User: The target is a DUF7684 domain-containing protein from Pseudomonadota, possibly just one domain of it.

Target sequence: MKKIVLLSNKKYSAESEDFLLSLINQGCELICFVGLDCESWEEAMDELAIGDGSNPKYITTTSHPAESLDEVINMAKHMKTGGSNNINVIEV

Starting nanobody, numbered sequentially along the chain: QVQLQESGGGLVQAGGSLRLSCAASGTIDGFRLMGWYRQAPGKERELVAGIYRSGRPLYADSVKGRFTISRDNAKNTVYLQMNSLKPEDTAVYYCAVFQRRGRYRSSFKIYWGQGTQVTVSS

A model of the two together, with the target as the first chain:
Amino acid sequence: MKKIVLLSNKKYSAESEDFLLSLINQGCELICFVGLDCESWEEAMDELAIGDGSNPKYITTTSHPAESLDEVINMAKHMKTGGSNNINVIEV
Amino acid sequence: QVQLQESGGGLVQAGGSLRLSCAASGTIDGFRLMGWYRQAPGKERELVAGIYRSGRPLYADSVKGRFTISRDNAKNTVYLQMNSLKPEDTAVYYCAVFQRRGRYRSSFKIYWGQGTQVTVSS
Repeated sequence: MKKIVLLSNKKYSAESEDFLLSLINQGCELICFVGLDCESWEEAMDELAIGDGSNPKYITTTSHPAESLDEVINMAKHMKTGGSNNINVIEV
Repeated sequence: QVQLQESGGGLVQAGGSLRLSCAASGTIDGFRLMGWYRQAPGKERELVAGIYRSGRPLYADSVKGRFTISRDNAKNTVYLQMNSLKPEDTAVYYCAVFQRRGRYRSSFKIYWGQGTQVTVSS
């Protein structure tokens, strides 16, 4: 999954860390967070992508506290990635 | 452009303490991780301690409980308090700043300090 729009219905917590790591390991290049606490979700993803700095993953992250899911999906369609342009919408 | 000024290294006896500081000049608004790495002769550079923008610290297992990282936001300075030093802590210590660059936040620029020698004698 290269492009992800993640709709959050809950606050970010450390219990979601393994889920975000799985997205990184699947080759995420773009992830756009929308919904509840989306800025905290983005911050957590940024920290996981950089890790200890020895092998940072280059992932574009955005958060959209004032935009609709459809607006964010449309924005993601126009952002460039290195591979497939398929957008994967995930709700958590 | 970020410039890093390190200080605080030196020679110390085993069991002693040193405090490293790294002052960043220029704009670091996009930083995501700031901290120290070390390299002993013939070894690869390794993380010692870092602090994320959130304030959350991270430490190598070998230094947990002995080293403490902290940050002074007003001075754009990060500190490494190194206690209970051991001869195996001997290395060149490099400050690093990982700054997010680019319109889409998809890249990091890594700025490295010049390095400061820490030598722990037995």

Advisor: All structures and binding outcomes here are computed predictions, with no experiment behind them.

User: Evaluate the effect of the binder edit Y52->I on affinity.

Advisor: Predicted affinity drops sharply. In CDR2, Y52 lies against target E47 and I50 and hydrogen-bonds to the backbone of G51. Isoleucine has neither the ring nor the hydroxyl, which may explain why the variant cannot be placed reliably on the target. The starting design remains the current lead.

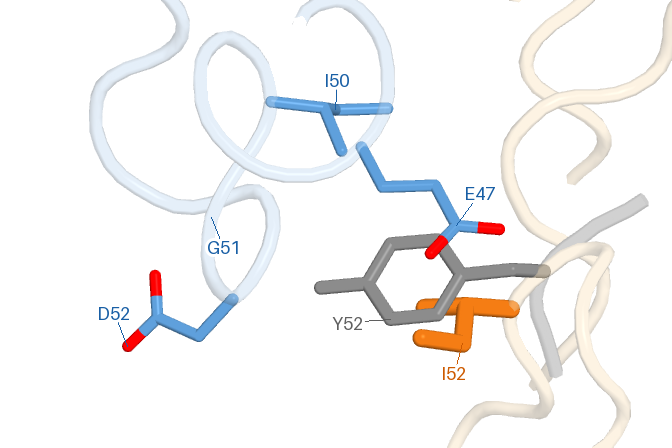
Binder edit Y52->I, with the old side chain gray, the new one orange, and target E47, I50, G51 and D52 blue. The close-ups each come from a single predicted structure, whose polar contacts are dashed; the description keeps to bonds found in a majority of the models.

User: Can the R53->S variant out-bind the current lead?

Advisor: Yes, it is predicted to, and the edit is kept. In CDR2, R53 forms a salt bridge with target E43, whereas serine hydrogen-bonds to both E43 and E47. Binder R100 also gains a salt bridge to target E42. A short polar side chain may let the loops settle better against this acidic helix.

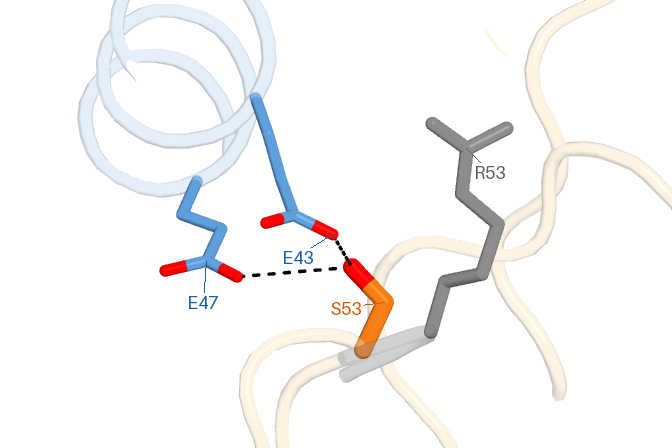
Binder edit R53->S beside target E43 and E47.

User: What does L33->Y do to affinity?

Advisor: It reduces predicted affinity, so leucine stays. L33, in CDR1, rests on target I50. Tyrosine keeps that contact and adds a hydrogen bond to the target's D52 backbone, but binder R32 loses its packing against target E43 and I50. The ring may crowd its neighbour.

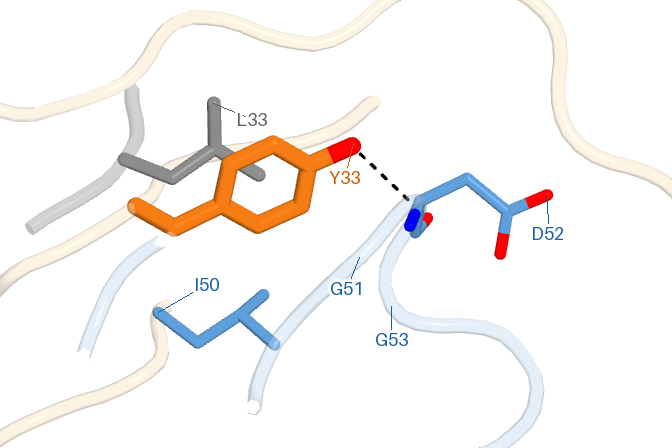
Binder edit L33->Y beside target I50, G51, D52 and G53.

User: Is binding enhanced by S53->D?

Advisor: No, predicted binding is diminished, and serine stays. Its hydrogen bonds to target E43 and E47 give way to a negative charge close to both glutamates, which probably repel it.

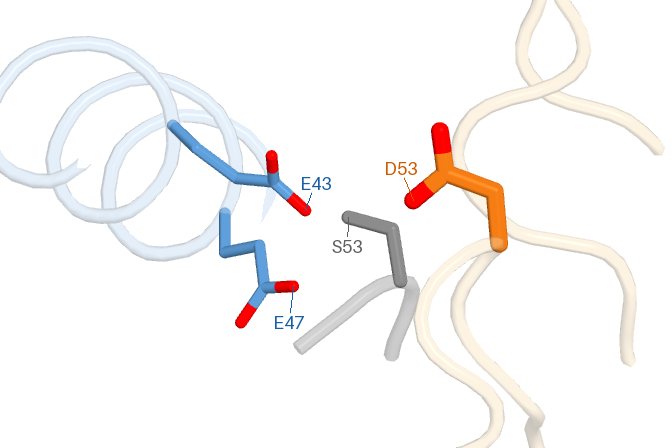
Binder edit S53->D beside target E43 and E47.

User: Is complex formation favoured or disfavoured by L33->F?

Advisor: Disfavoured in the prediction, so the edit is dropped. Phenylalanine touches target I50 just as leucine does, so the contacts don't explain the loss. Since tyrosine also falls short, an aromatic ring may be too bulky here.

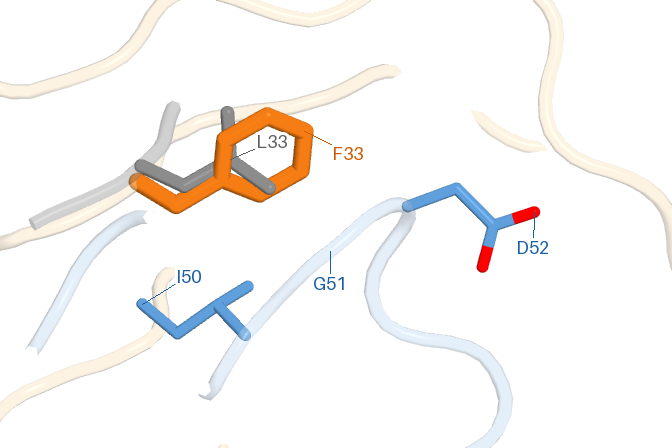
Binder edit L33->F beside target I50, G51 and D52.

User: Give a verdict on R100->K: tighter, looser or the same binding?

Advisor: Tighter, as modelled, and this becomes the current lead. In CDR3, both residues form salt bridges with target E42 and D46 and hydrogen-bond to the T61 backbone. Lysine adds a hydrogen bond to the T61 side chain, suggesting that its compact charged tip fits better.

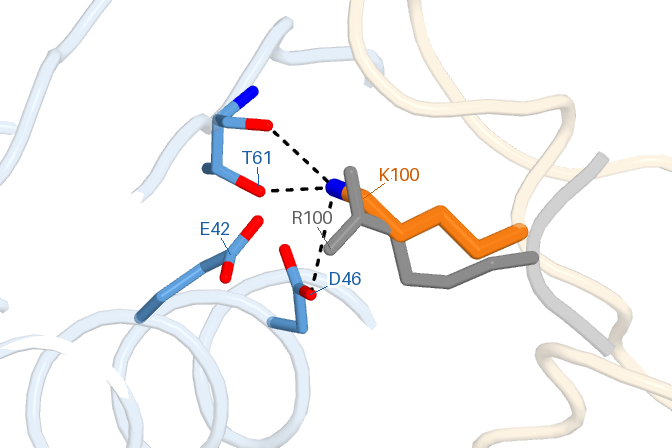
Binder edit R100->K beside target E42, D46 and T61.

User: How does Y52->A affect affinity?

Advisor: Predicted affinity decreases greatly, and tyrosine stays. Alanine still touches target E47 but loses the hydrogen bond to the G51 backbone, while binder L58 loses contact with target D52. Together with the isoleucine result, this suggests that tyrosine's reach and hydroxyl help anchor CDR2.

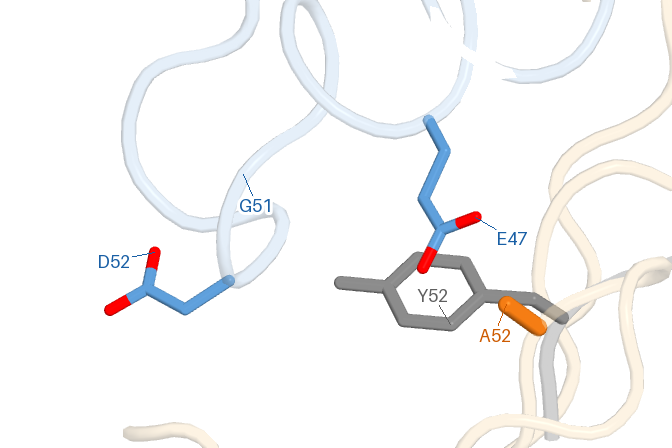
Binder edit Y52->A beside target E47, G51 and D52.

User: Can S53->H out-bind the current lead?

Advisor: No, the prediction is about a tie, so serine stays. In the current lead, S53 hydrogen-bonds to target E43, and histidine does likewise. Small size therefore seems less important than offering an uncharged hydrogen-bond donor.

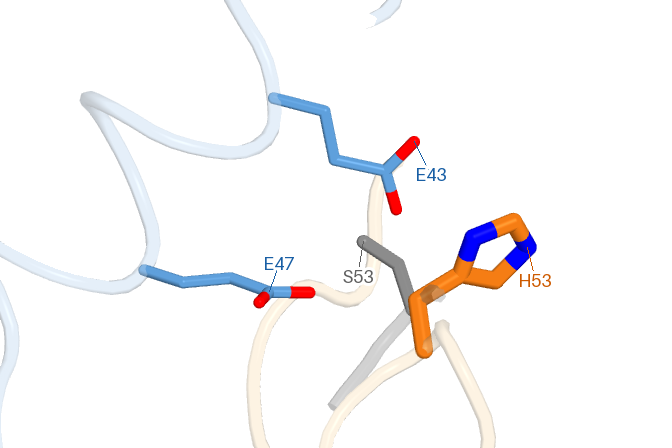
Binder edit S53->H beside target E43 and E47.

User: What do Y52->N, K100->T and F108->L together do to affinity?

Advisor: They reduce predicted affinity severely, and the set is dropped. No dependable binding arrangement emerges. The edits remove the tyrosine that bonds to target G51, the charge that pairs with target E42 and D46, and a CDR3 ring lying against target D46 and I50. This trial cannot assign the loss to any one of them.

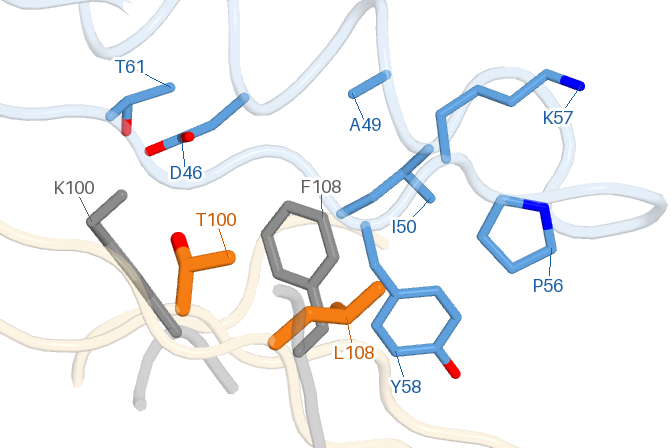
Binder edits F108->L and K100->T beside target D46, A49, I50, P56, K57, Y58 and T61.

User: Is binding enhanced by F108->L alone?

Advisor: Yes, predicted binding is enhanced, and the edit is kept. Phenylalanine contacts target D46 and I50, while leucine nestles among I50, P56 and Y58. It seems to fit this hydrophobic patch better, even though binder K100 loses its salt bridge to target E42. The preceding loss thus probably comes from the edits at 52, 100 or both.

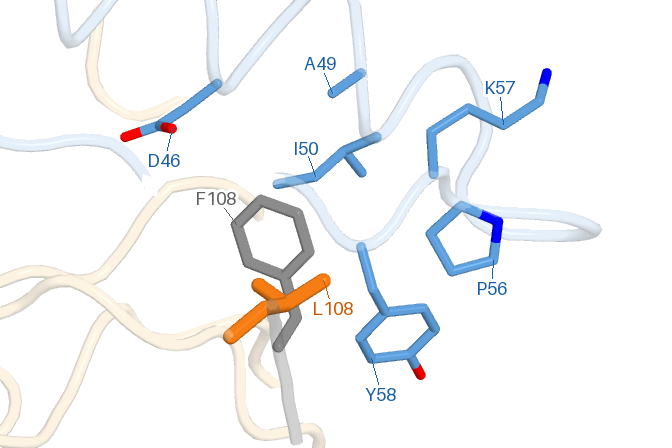
Binder edit F108->L beside target D46, A49, I50, P56, K57 and Y58.

User: On this current lead, does L33->Y favour or disfavour the complex?

Advisor: It is again predicted to disfavour it, and leucine stays. Tyrosine keeps target I50 and bonds to the D52 backbone as before, but binder Y104 loses target H64 and M75, and binder L108 loses target P56. The added bond apparently does not pay for accommodating the ring.

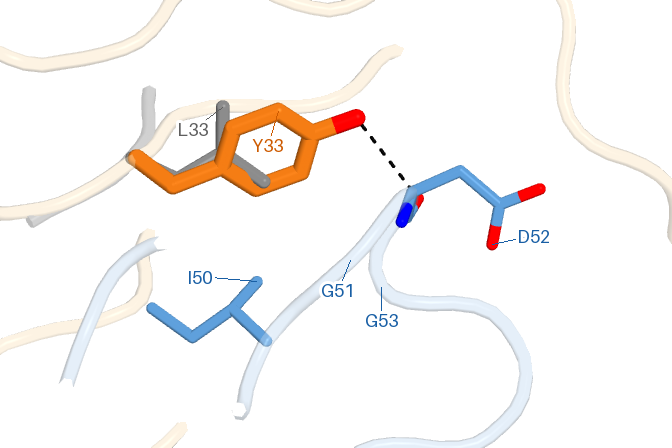
Binder edit L33->Y beside target I50, G51, D52 and G53.

User: What is the verdict on K100->E: tighter, looser or the same?

Advisor: Much looser in the prediction, so lysine stays. K100 forms a salt bridge with target D46 and a hydrogen bond with T61, whereas glutamate makes no lasting contact. Binder S53 also loses its bonds to target E43 and E47. Repulsion from the acidic helix probably shifts the binder.

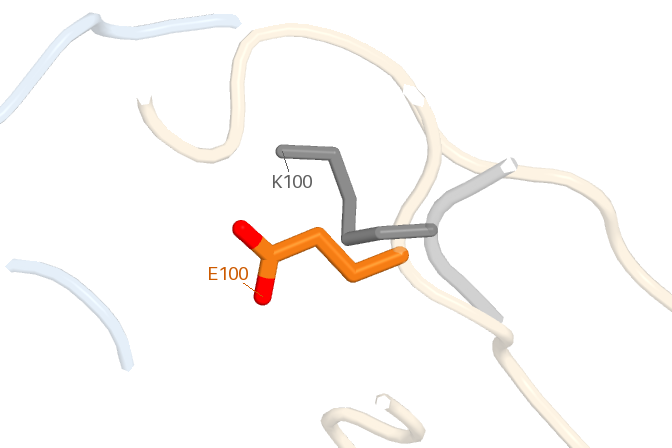
Binder edit K100->E, with the old binder laid onto the new pose and no target residue near enough to draw.

User: Evaluate the combined effect of S54->I, K100->M and L108->Q.

Advisor: Predicted affinity falls steeply, and none is kept. The variant has no trustworthy placement on the target. It gives up the CDR2 hydroxyl that bonds to target E47 and the charge paired with target D46, and puts a polar group where leucine meets target I50, P56 and Y58. Any of these could contribute.

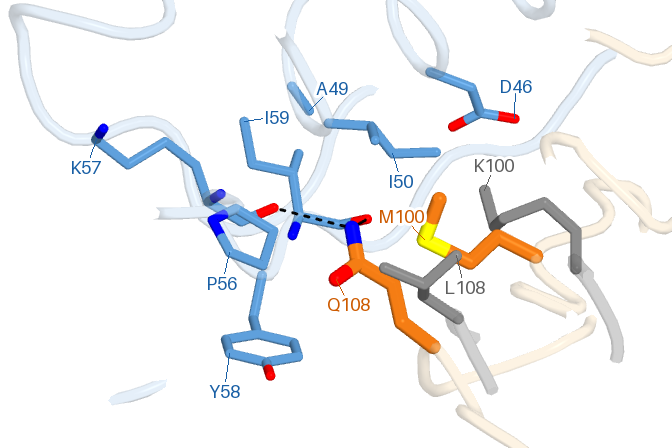
Binder edits L108->Q and K100->M beside target D46, A49, I50, P56, K57, Y58 and I59.

User: Can a variant with R101->V, Y104->R and I110->L out-bind the current lead?

Advisor: Yes, according to the prediction, and all three CDR3 edits carry forward. R104 keeps tyrosine's contacts with target T62, H64 and M75, and adds a hydrogen bond to H64 and a salt bridge to E67. Neither residue at 101 holds a stable contact, and position 110 goes from grazing target P56 and Y58 to grazing only Y58. Arginine's long stem and charged tip offer a plausible explanation, but no trial isolates that edit.

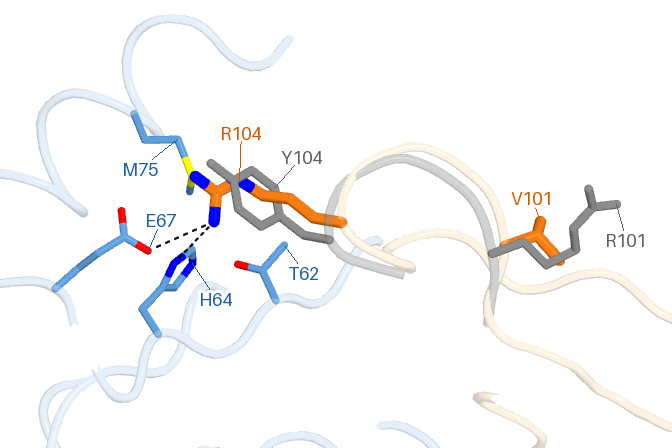
Binder edits Y104->R and R101->V beside target T62, H64, E67 and M75.

User: What does S54->G do to affinity?

Advisor: It leaves predicted affinity about the same, and serine stays. S54 hydrogen-bonds to target E47 through both backbone and side chain, while glycine only brushes E43. Those bonds appear dispensable, perhaps because binder Y52 and R56 also engage E47.

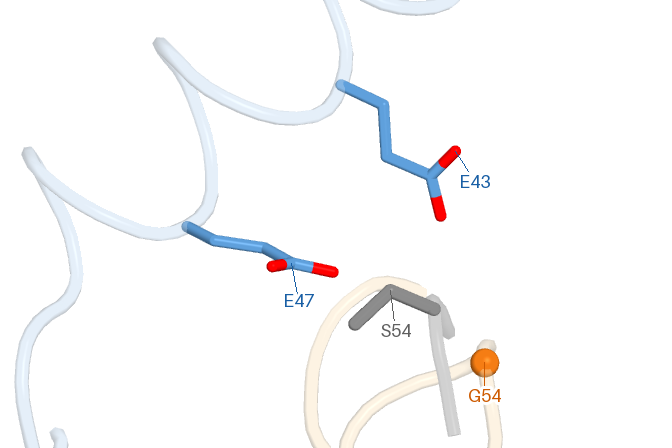
Binder edit S54->G beside target E43 and E47.

User: Is binding enhanced by R32->N?

Advisor: No, predicted binding is greatly diminished, so arginine stays. From CDR1, R32 forms salt bridges with target E42 and D46 and lies along E43, D46 and I50. The shorter, neutral asparagine keeps only I50, and binder R104 also loses its bridge to target E67. R32 looks like a central anchor.

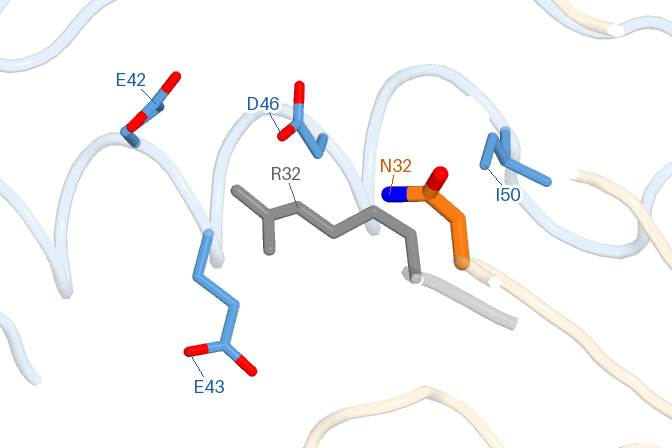
Binder edit R32->N beside target E42, E43, D46 and I50.

User: Is complex formation favoured or disfavoured by R105->L?

Advisor: Strongly disfavoured in the prediction, and the edit is dropped. R105, in CDR3, only skims target E42 and T61. Leucine contacts target M79 instead, while binder S106 loses its backbone pairing with target T61 and binder R104 its hydrogen bond to target H64. Arginine's own contacts don't explain so large a loss, but it may help position the loop.

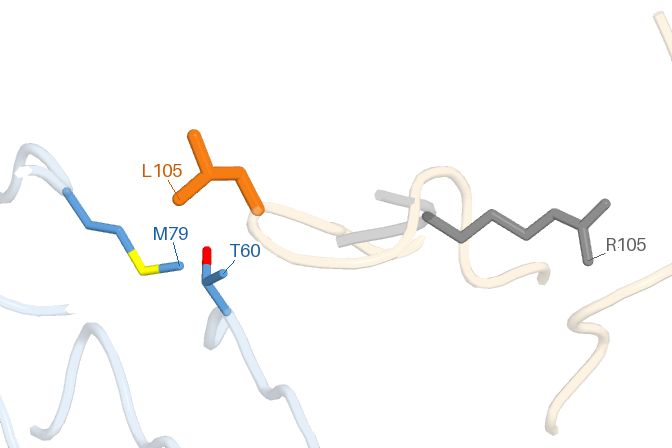
Binder edit R105->L beside target T60 and M79, with the old binder laid onto the new pose.

User: Which design is best overall?

Advisor: The one carrying R53->S, R100->K, R101->V, Y104->R, F108->L and I110->L. It is predicted to bind far better than the starting design, with a confidently modelled interface.

Its sequence: QVQLQESGGGLVQAGGSLRLSCAASGTIDGFRLMGWYRQAPGKERELVAGIYSSGRPLYADSVKGRFTISRDNAKNTVYLQMNSLKPEDTAVYYCAVFQKVGRRRSSLKLYWGQGTQVTVSS

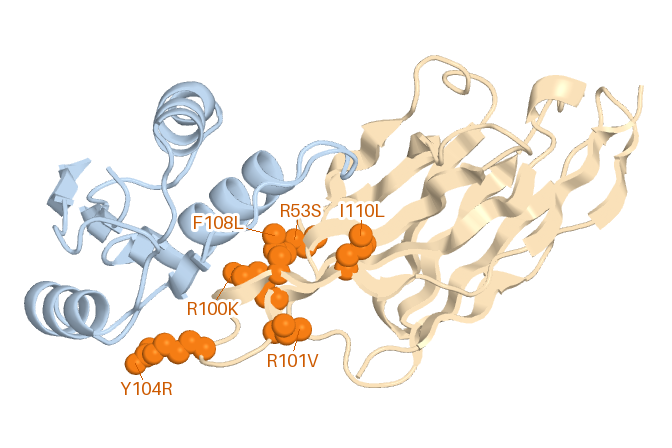
The final complex, with the target pale blue, the binder pale orange, and side chains that differ from the start as orange spheres.

User: What does this target want from a binder?

Advisor: The predictions favour positive charge facing target E42 and D46, supplied by binder R32 and K100. Near target E43 and E47, they favour an uncharged donor such as serine or histidine at binder position 53, while 54 tolerates glycine. Binder Y52 seems important for reaching the target's G51 backbone.

Around target I50 and Y58, leucine does better than the aromatic residues tried at binder positions 33 and 108. Arginine at binder 104 suits target H64, E67 and M75, although its benefit is not isolated, and binder R105 is worth keeping despite its light contact.

The predictions argue against acidic residues at binder positions 53 and 100, rings at 33, and giving up R32, Y52 or R105.